Student: The site on this DUF507 domain-containing protein from Sulfurovum sp. mixes oily and aromatic side chains with charged ones. How can a binder bury the former while keeping the latter paired or wet?

The target sequence is: MLDANYDEIELQQVKERELFFMIKKRLAPEFGVIMNYDDRYNDVSHSILDELYENYLLEYKVNENQVRNIIFKAFKAFADAYDKMDDTVYEKIKRMKKEYIPGSVEYELIYERLYEEELRKRGML

The starting 66-residue minibinder is: MTSEELLEAMLDHAFREAVREIEDDPAVASDLDPETRREAMLEILRSHEPPISFDQIVKILIRSMR

A model of the two together, with the target as the first chain:
């Protein structure tokens, strides 16, 4: 009984990873054309730049493209760091001797603890 | 800490780095108290949520397939 449930859970994990990569491959070309993340980050960056001016936080001769790029890079770096840490924590959990079932409360708790540990090591907390 | 609190902390870290980089530009407004200016910039940045990454969208789609 436990062996059958264990095998089914392992098969589900493999199927979810394969589904993730299959969907990613299928959507990536269309996503780059239809939902351009660089354009969305650029739009947010321009909005923030406008607000900085409206609140008199920038002088009249500031290099606007440089400030906008700093803001854009911050959002990009956040998104990239989040994805990288998610992958890092996921791999750490898979290597643990104790088996954690994705979607369980126990998995969520160990995920949050390992994620917090990584942030602290990197000085982000 | 919850996942939401951790995400918020990560985002706050990125915003603090961005503000620090902006303040290094000598053309940034200098007629305000530096601490007041920093907090005002952070408040503006915090009012904007970053777009969800492509990988996160794919994960959401998989989890919503029920």

Tutor: It lays two helices and a connecting loop against a mostly helical surface. All structures and outcomes here are computed predictions, with no measured affinities behind them.

Student: What does R37W do in the binder's second helix?

Tutor: It underperforms the starting design in silico and is dropped. Arg37 only grazes target Leu57, and with tryptophan no reliable pose emerges. So slight a contact doesn't explain the loss.

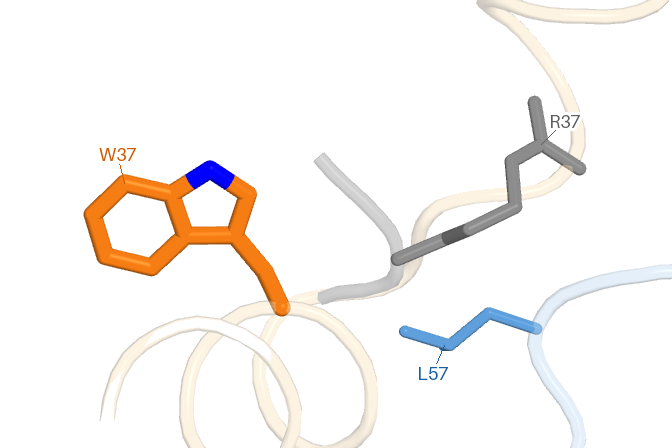
R37W on the earlier pose near target Leu57, with the old side chain gray, the new orange and target residues blue. Only one of the repeated predictions is pictured each time, with dashes for its possible hydrogen bonds; a bond that most other predictions lack is treated as absent in the text.

Student: And L45M, in the same helix?

Tutor: That is predicted to stabilize the complex and becomes the running best. Methionine packs against target Ile48 and Ile71, as leucine does, so its flexible, unbranched chain may simply fit better. Elsewhere, binder Ala14 gains target Ala74, while binder Pro50 loses target Phe78.

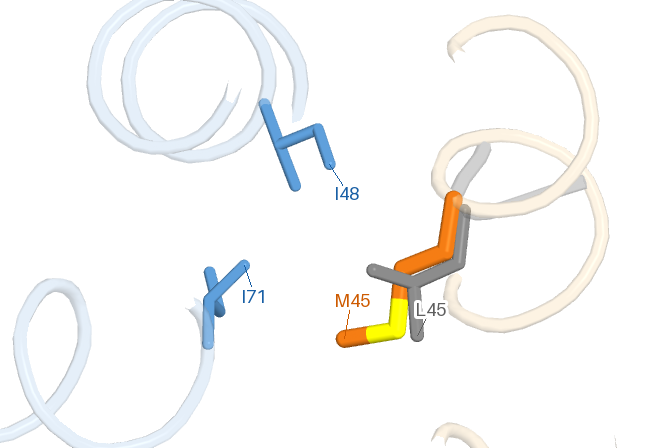
L45M beside target Ile48 and Ile71.

Student: What about L6D in the first helix, with D31E in the loop?

Tutor: This variant underperforms badly in silico, with no dependable pose. Leu6 nestles among target Glu112, Tyr115, Glu116 and Leu119, where aspartate would plausibly lose packing and meet repulsion. Glu31 keeps a negative charge where Asp31 sits near target Glu59. Neither edit is isolated.

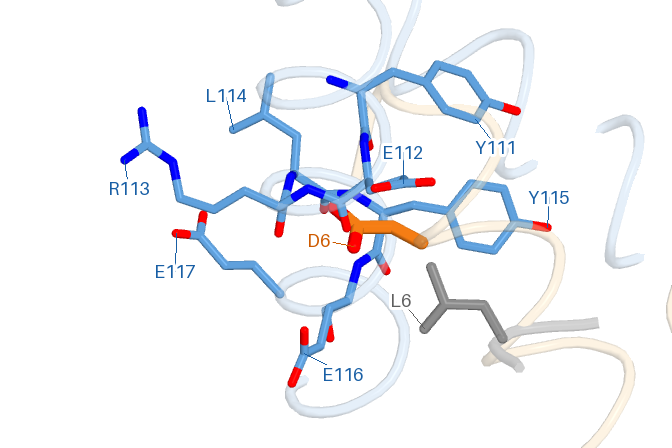
L6D on the earlier pose near target Glu112, Tyr115 and Glu116.

Student: Suppose I44Y comes with M45L?

Tutor: Expect a far weaker binder, with no clear placement. Ile44 rests against target Glu51, Leu52 and Asn55, while Met45 covers target Ile48 and Ile71. Since the starting design docks with Leu45, the bulky tyrosine is the likelier cause.

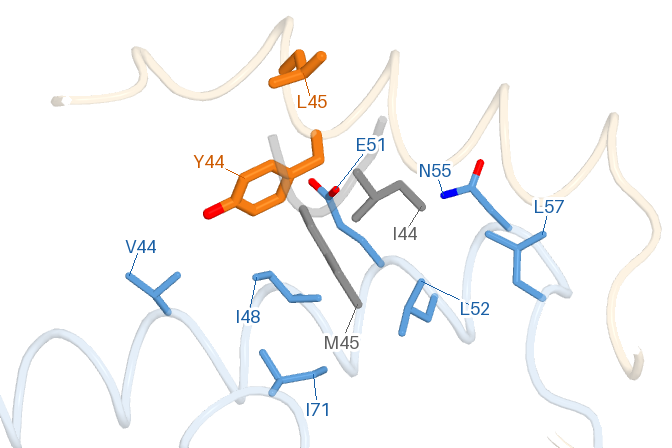
I44Y and M45L on the earlier pose among target Ile48, Glu51, Leu52, Asn55 and Ile71.

Student: How does the loop take A27G?

Tutor: The edit is predicted to destabilize the complex greatly, leaving the pose uncertain. Ala27 has no consistent target contact in the running best, so contacts offer no explanation. Glycine may make the loop too floppy.

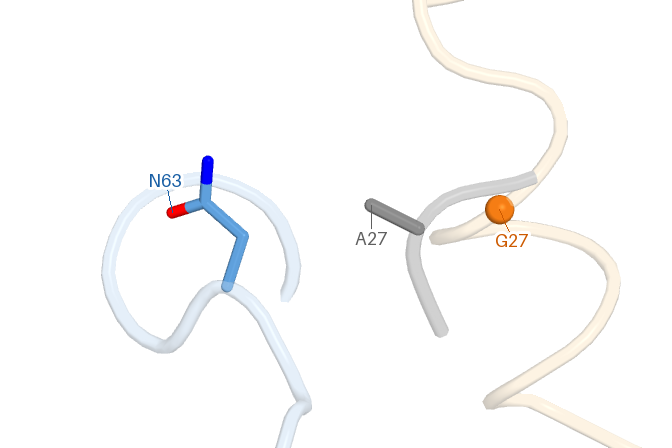
A27G near target Asn63.

Student: And A27L?

Tutor: It performs about the same in silico, so alanine stays. Leucine only brushes target Tyr60 and Val62, suggesting room for a larger side chain but little to bury.

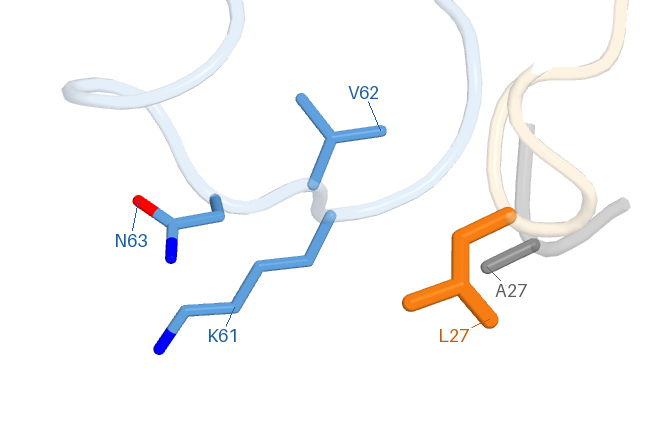
A27L near target Lys61, Val62 and Asn63.

Student: What if T2M, near the binder's N-terminus, accompanies R37W?

Tutor: The pair falls far short of the running best in silico and finds no convincing pose. Thr2 skims target Glu112, and Arg37 skims target Leu57. R37W already underperforms alone, so the part methionine plays is unclear.

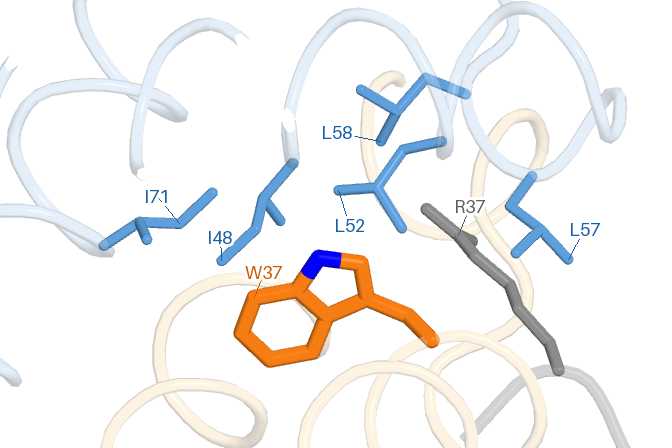
R37W on the earlier pose near target Leu52, Leu57 and Leu58.

Student: How do M10Q, A29S and V58L fare together?

Tutor: They are expected to give a stronger binder, and all are carried forward. In the first helix, Gln10 gives up methionine's contacts with target Ala81, Tyr82 and Met124, but keeps target Phe78 and Leu119 and hydrogen-bonds to target Tyr115. In the loop, Ser29 turns a glancing contact with target Glu59 into a hydrogen bond. In the second helix, Leu58 reaches beyond valine's partner, target Lys24, to target Phe20 and Ile23. Paired polar groups and fuller packing could both help, but no edit can be credited alone.

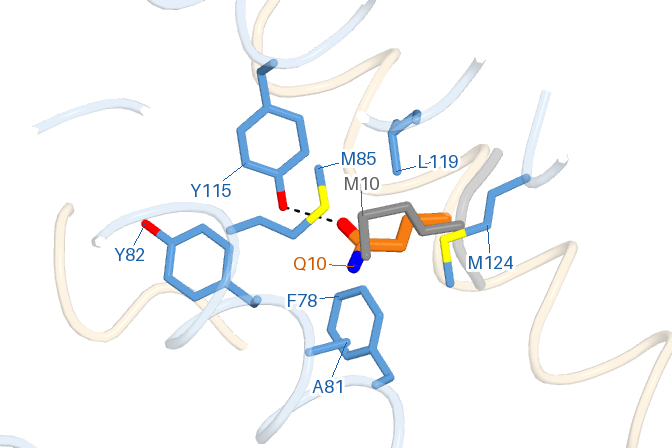
M10Q among target Phe78, Tyr82, Tyr115 and Leu119.

Student: What happens with M41L in the second helix?

Tutor: A much weaker binder is expected, and the pose moves. Met41 packs against target Leu52 and Leu57, whereas leucine merely grazes target Ile48. Binder Phe54 also loses target Lys24. Methionine's reach and flexibility seem to matter more than oiliness alone.

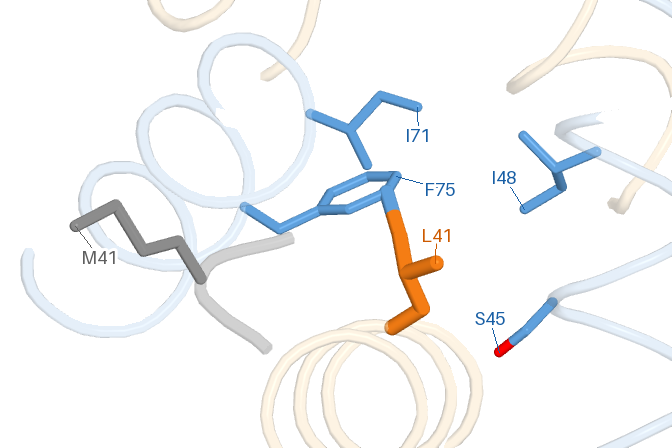
M41L near target Ile48, Ile71 and Phe75, with the old binder laid onto the new pose.

Student: And L11I in the first helix, with R37Y?

Tutor: Together they are predicted to destabilize the complex severely, and no firm pose remains. Leu11 lies against target Phe78, a fit that isoleucine's branching near the backbone might spoil. Tyrosine puts another aromatic in place of Arg37, at the edge of target Leu57. Either could be responsible.

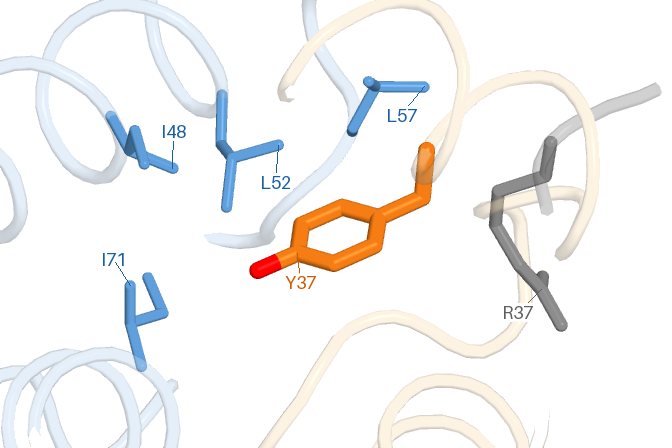
R37Y on the earlier pose near target Leu52 and Leu57.

Student: What of L11Y, H13R and R37G?

Tutor: This variant also underperforms heavily in silico, without a trustworthy pose. It disturbs Leu11 against target Phe78 and His13 against target Met124, and puts helix-weakening glycine at position 37. Every variant replacing Arg37 fares worse, hinting at a role in the binder's own structure, though only R37W is seen alone.

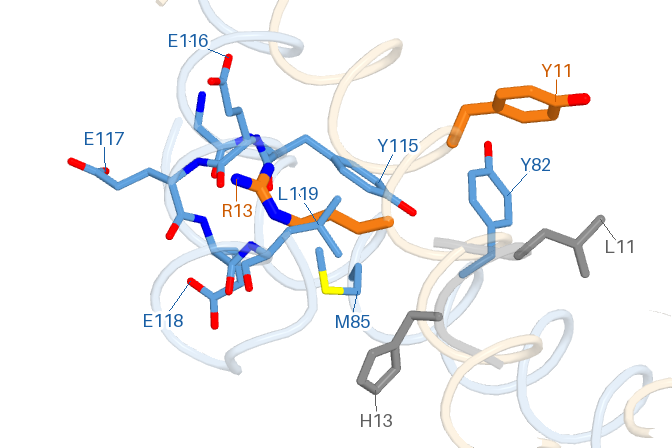
H13R and L11Y on the earlier pose near target Tyr82, Tyr115 and Leu119.

Student: How about A9V and A14S in the first helix?

Tutor: They are expected to make a far weaker binder, with no settled pose. Ala9 barely reaches target Met124 and Leu125, and Ala14 barely reaches target Ala74 and Phe78, so contacts explain little. Both replacements favor helices less than alanine does, which may matter.

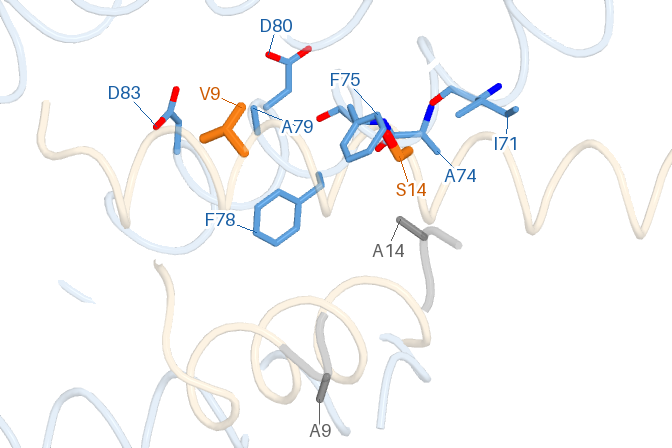
A9V and A14S on the earlier pose near target Ala74, Phe75 and Phe78.

Student: What does I44Q do?

Tutor: It is predicted to destabilize the complex sharply, and the pose becomes unreliable. Ile44 contacts target Ile48, Glu51, Leu52 and Asn55. Despite the polar neighbors, this spot appears to want a compact hydrophobic side chain, which also fits the tyrosine variant.

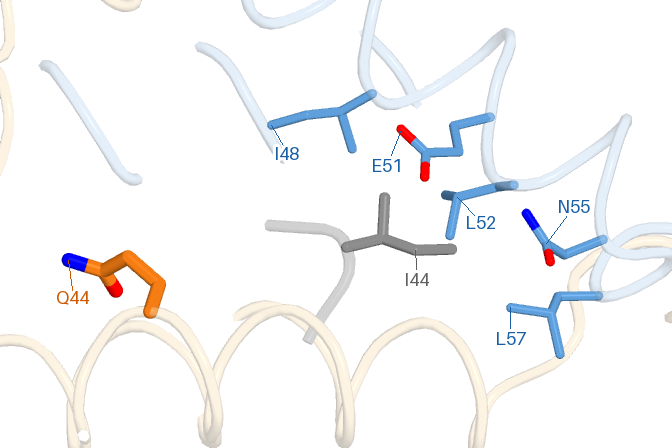
I44Q on the earlier pose among target Ile48, Glu51, Leu52 and Asn55.

Student: And H48R, D55E and L58F, along the second helix?

Tutor: In silico they underperform by a wide margin, with no credible pose. His48 packs on target Ser47 and Ile48 and hydrogen-bonds to target Glu51. Asp55 forms a salt bridge with target Lys24, and Leu58 fits against target Phe20, Ile23 and Lys24. Each replacement is larger, so crowding is plausible, but its source is unresolved.

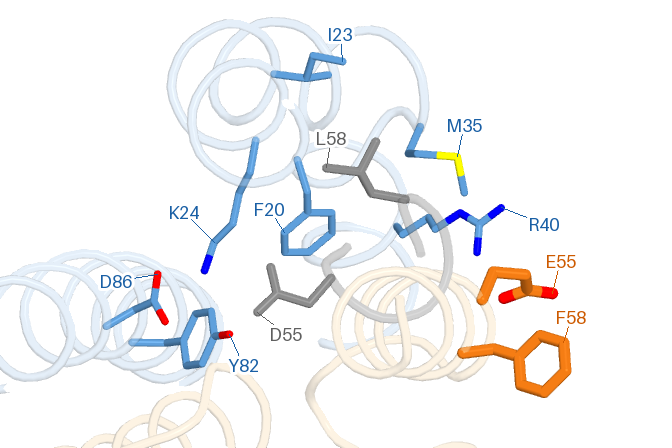
L58F and D55E on the earlier pose near target Phe20, Ile23 and Lys24.

Student: What about A14L, H48L and K59W?

Tutor: The expected result is a much weaker binder, although it still docks. Leu14 packs on target Ala77 and Phe78, more than alanine manages, and Trp59 adds target Arg17 to lysine's contact with target Phe20. Leu48 gains target Val44 but loses the hydrogen bond to target Glu51. That loss may outweigh the added packing, though the edits aren't separated.

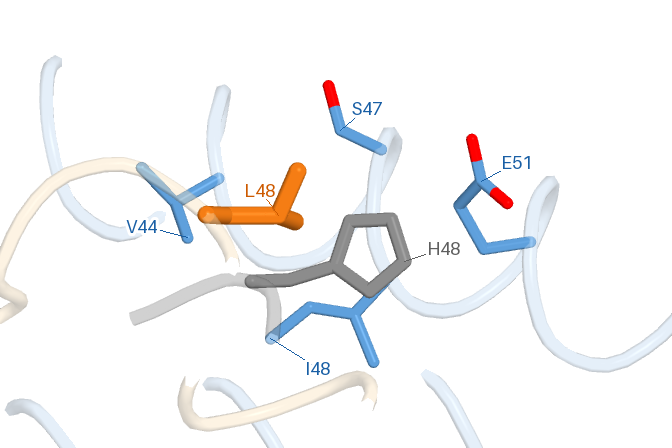
H48L among target Val44, Ser47, Ile48 and Glu51.

Student: How does L6G fare?

Tutor: It underperforms drastically in silico, with no assured pose. Glycine removes the side chain lying against target Glu112, Tyr115, Glu116 and Leu119, and may loosen the helix. Like the aspartate variant, it suggests that position 6 needs hydrophobic bulk.

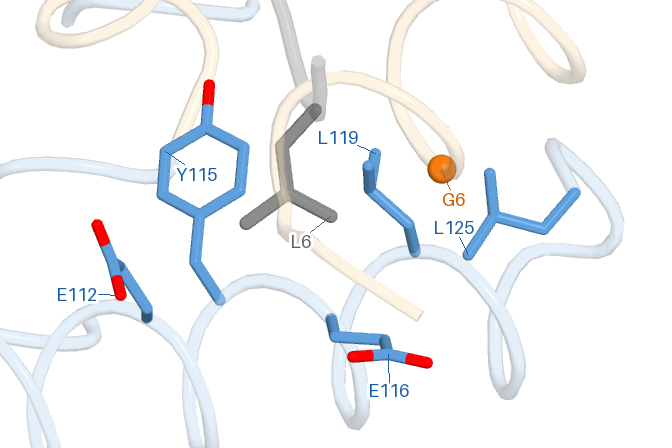
L6G on the earlier pose near target Glu112, Tyr115, Glu116 and Leu119.

Student: What about H13Y with P51L?

Tutor: They outperform the running best by a large margin in silico, and both are kept. Tyr13 retains histidine's contact with target Met124. Pro51 has no steady contact, whereas Leu51 packs on target Val44. Neighboring binder Ile52 gains packing on target Val44 and a backbone hydrogen bond to target Tyr41. Removing proline may let the second helix settle better, but tyrosine could contribute too.

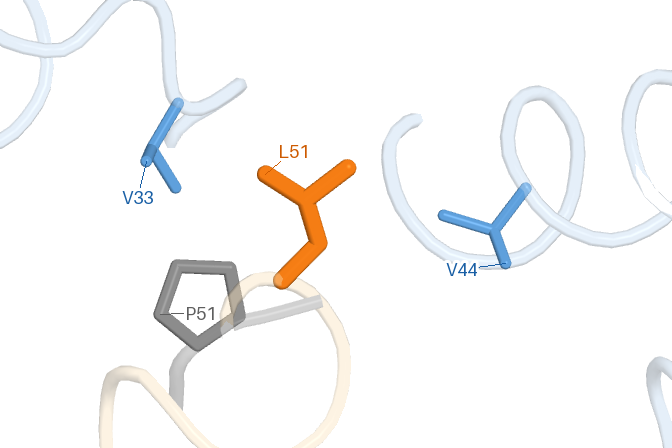
P51L near target Val33 and Val44.

Student: And H48K with R63Y, near the binder's C-terminus?

Tutor: A large destabilization is predicted, with no reliable pose. His48 packs on target Val44 and Ile48 and bonds to target Glu51, an arrangement lysine may not reproduce. Arg63 touches target Tyr111 and forms a salt bridge with target Glu108, which tyrosine cannot make. Either change could account for it.

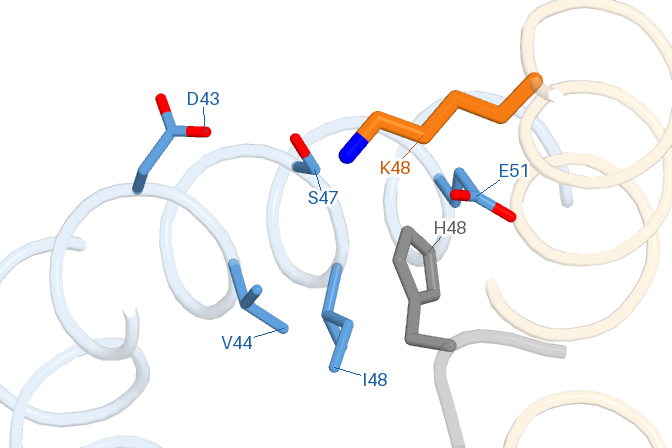
H48K on the earlier pose near target Val44, Ile48 and Glu51.

Student: What do I22L in the first helix and A40G in the second do?

Tutor: Predicted binding is essentially unchanged, so neither is kept. Leu22 retains target Ile70 and Ile71 while trading target Val67 for target Leu58. Gly40 loosens alanine's contact with target Leu57. Small gains and losses elsewhere may cancel.

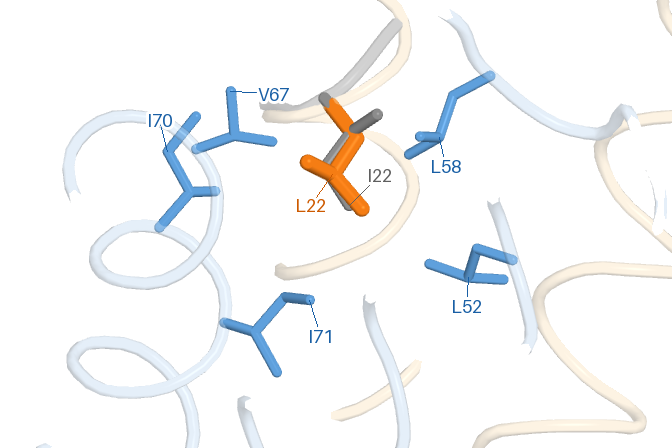
I22L among target Leu58, Val67, Ile70 and Ile71.

Student: Which design comes out best overall?

Tutor: The one carrying M10Q, H13Y, A29S, L45M, P51L and V58L. It far outperforms the start in silico, with a confidently modelled interface.

Its sequence is: MTSEELLEAQLDYAFREAVREIEDDPAVSSDLDPETRREAMLEIMRSHEPLISFDQILKILIRSMR

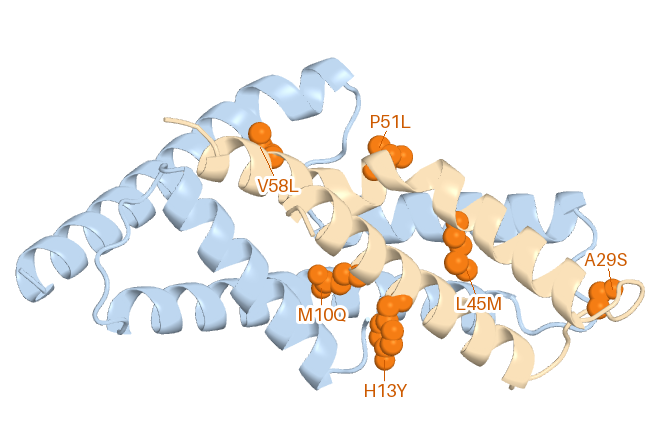
The final complex, with the target pale blue, the binder pale orange and side chains differing from the start as orange spheres.

Student: So what does this target want from a binder?

Tutor: The predictions favor well-fitted hydrophobic side chains. Single edits support binder Leu6 against target Tyr115 and Leu119, Met41 against target Leu52 and Leu57, and Ile44 and Met45 around target Ile48. Grouped edits suggest binder Leu11 on target Phe78, Tyr13 on target Met124, Leu51 on target Val44, and Leu58 on target Phe20 and Ile23.

They also favor, with less certainty, polar groups that have partners: binder Gln10 with target Tyr115, Ser29 by target Glu59, His48 with target Glu51, Asp55 with target Lys24, and Arg63 with target Glu108. They disfavor glycine at binder positions 6 and 27, leucine at 41, glutamine at 44, and replacing Arg37, however slight its contact looks.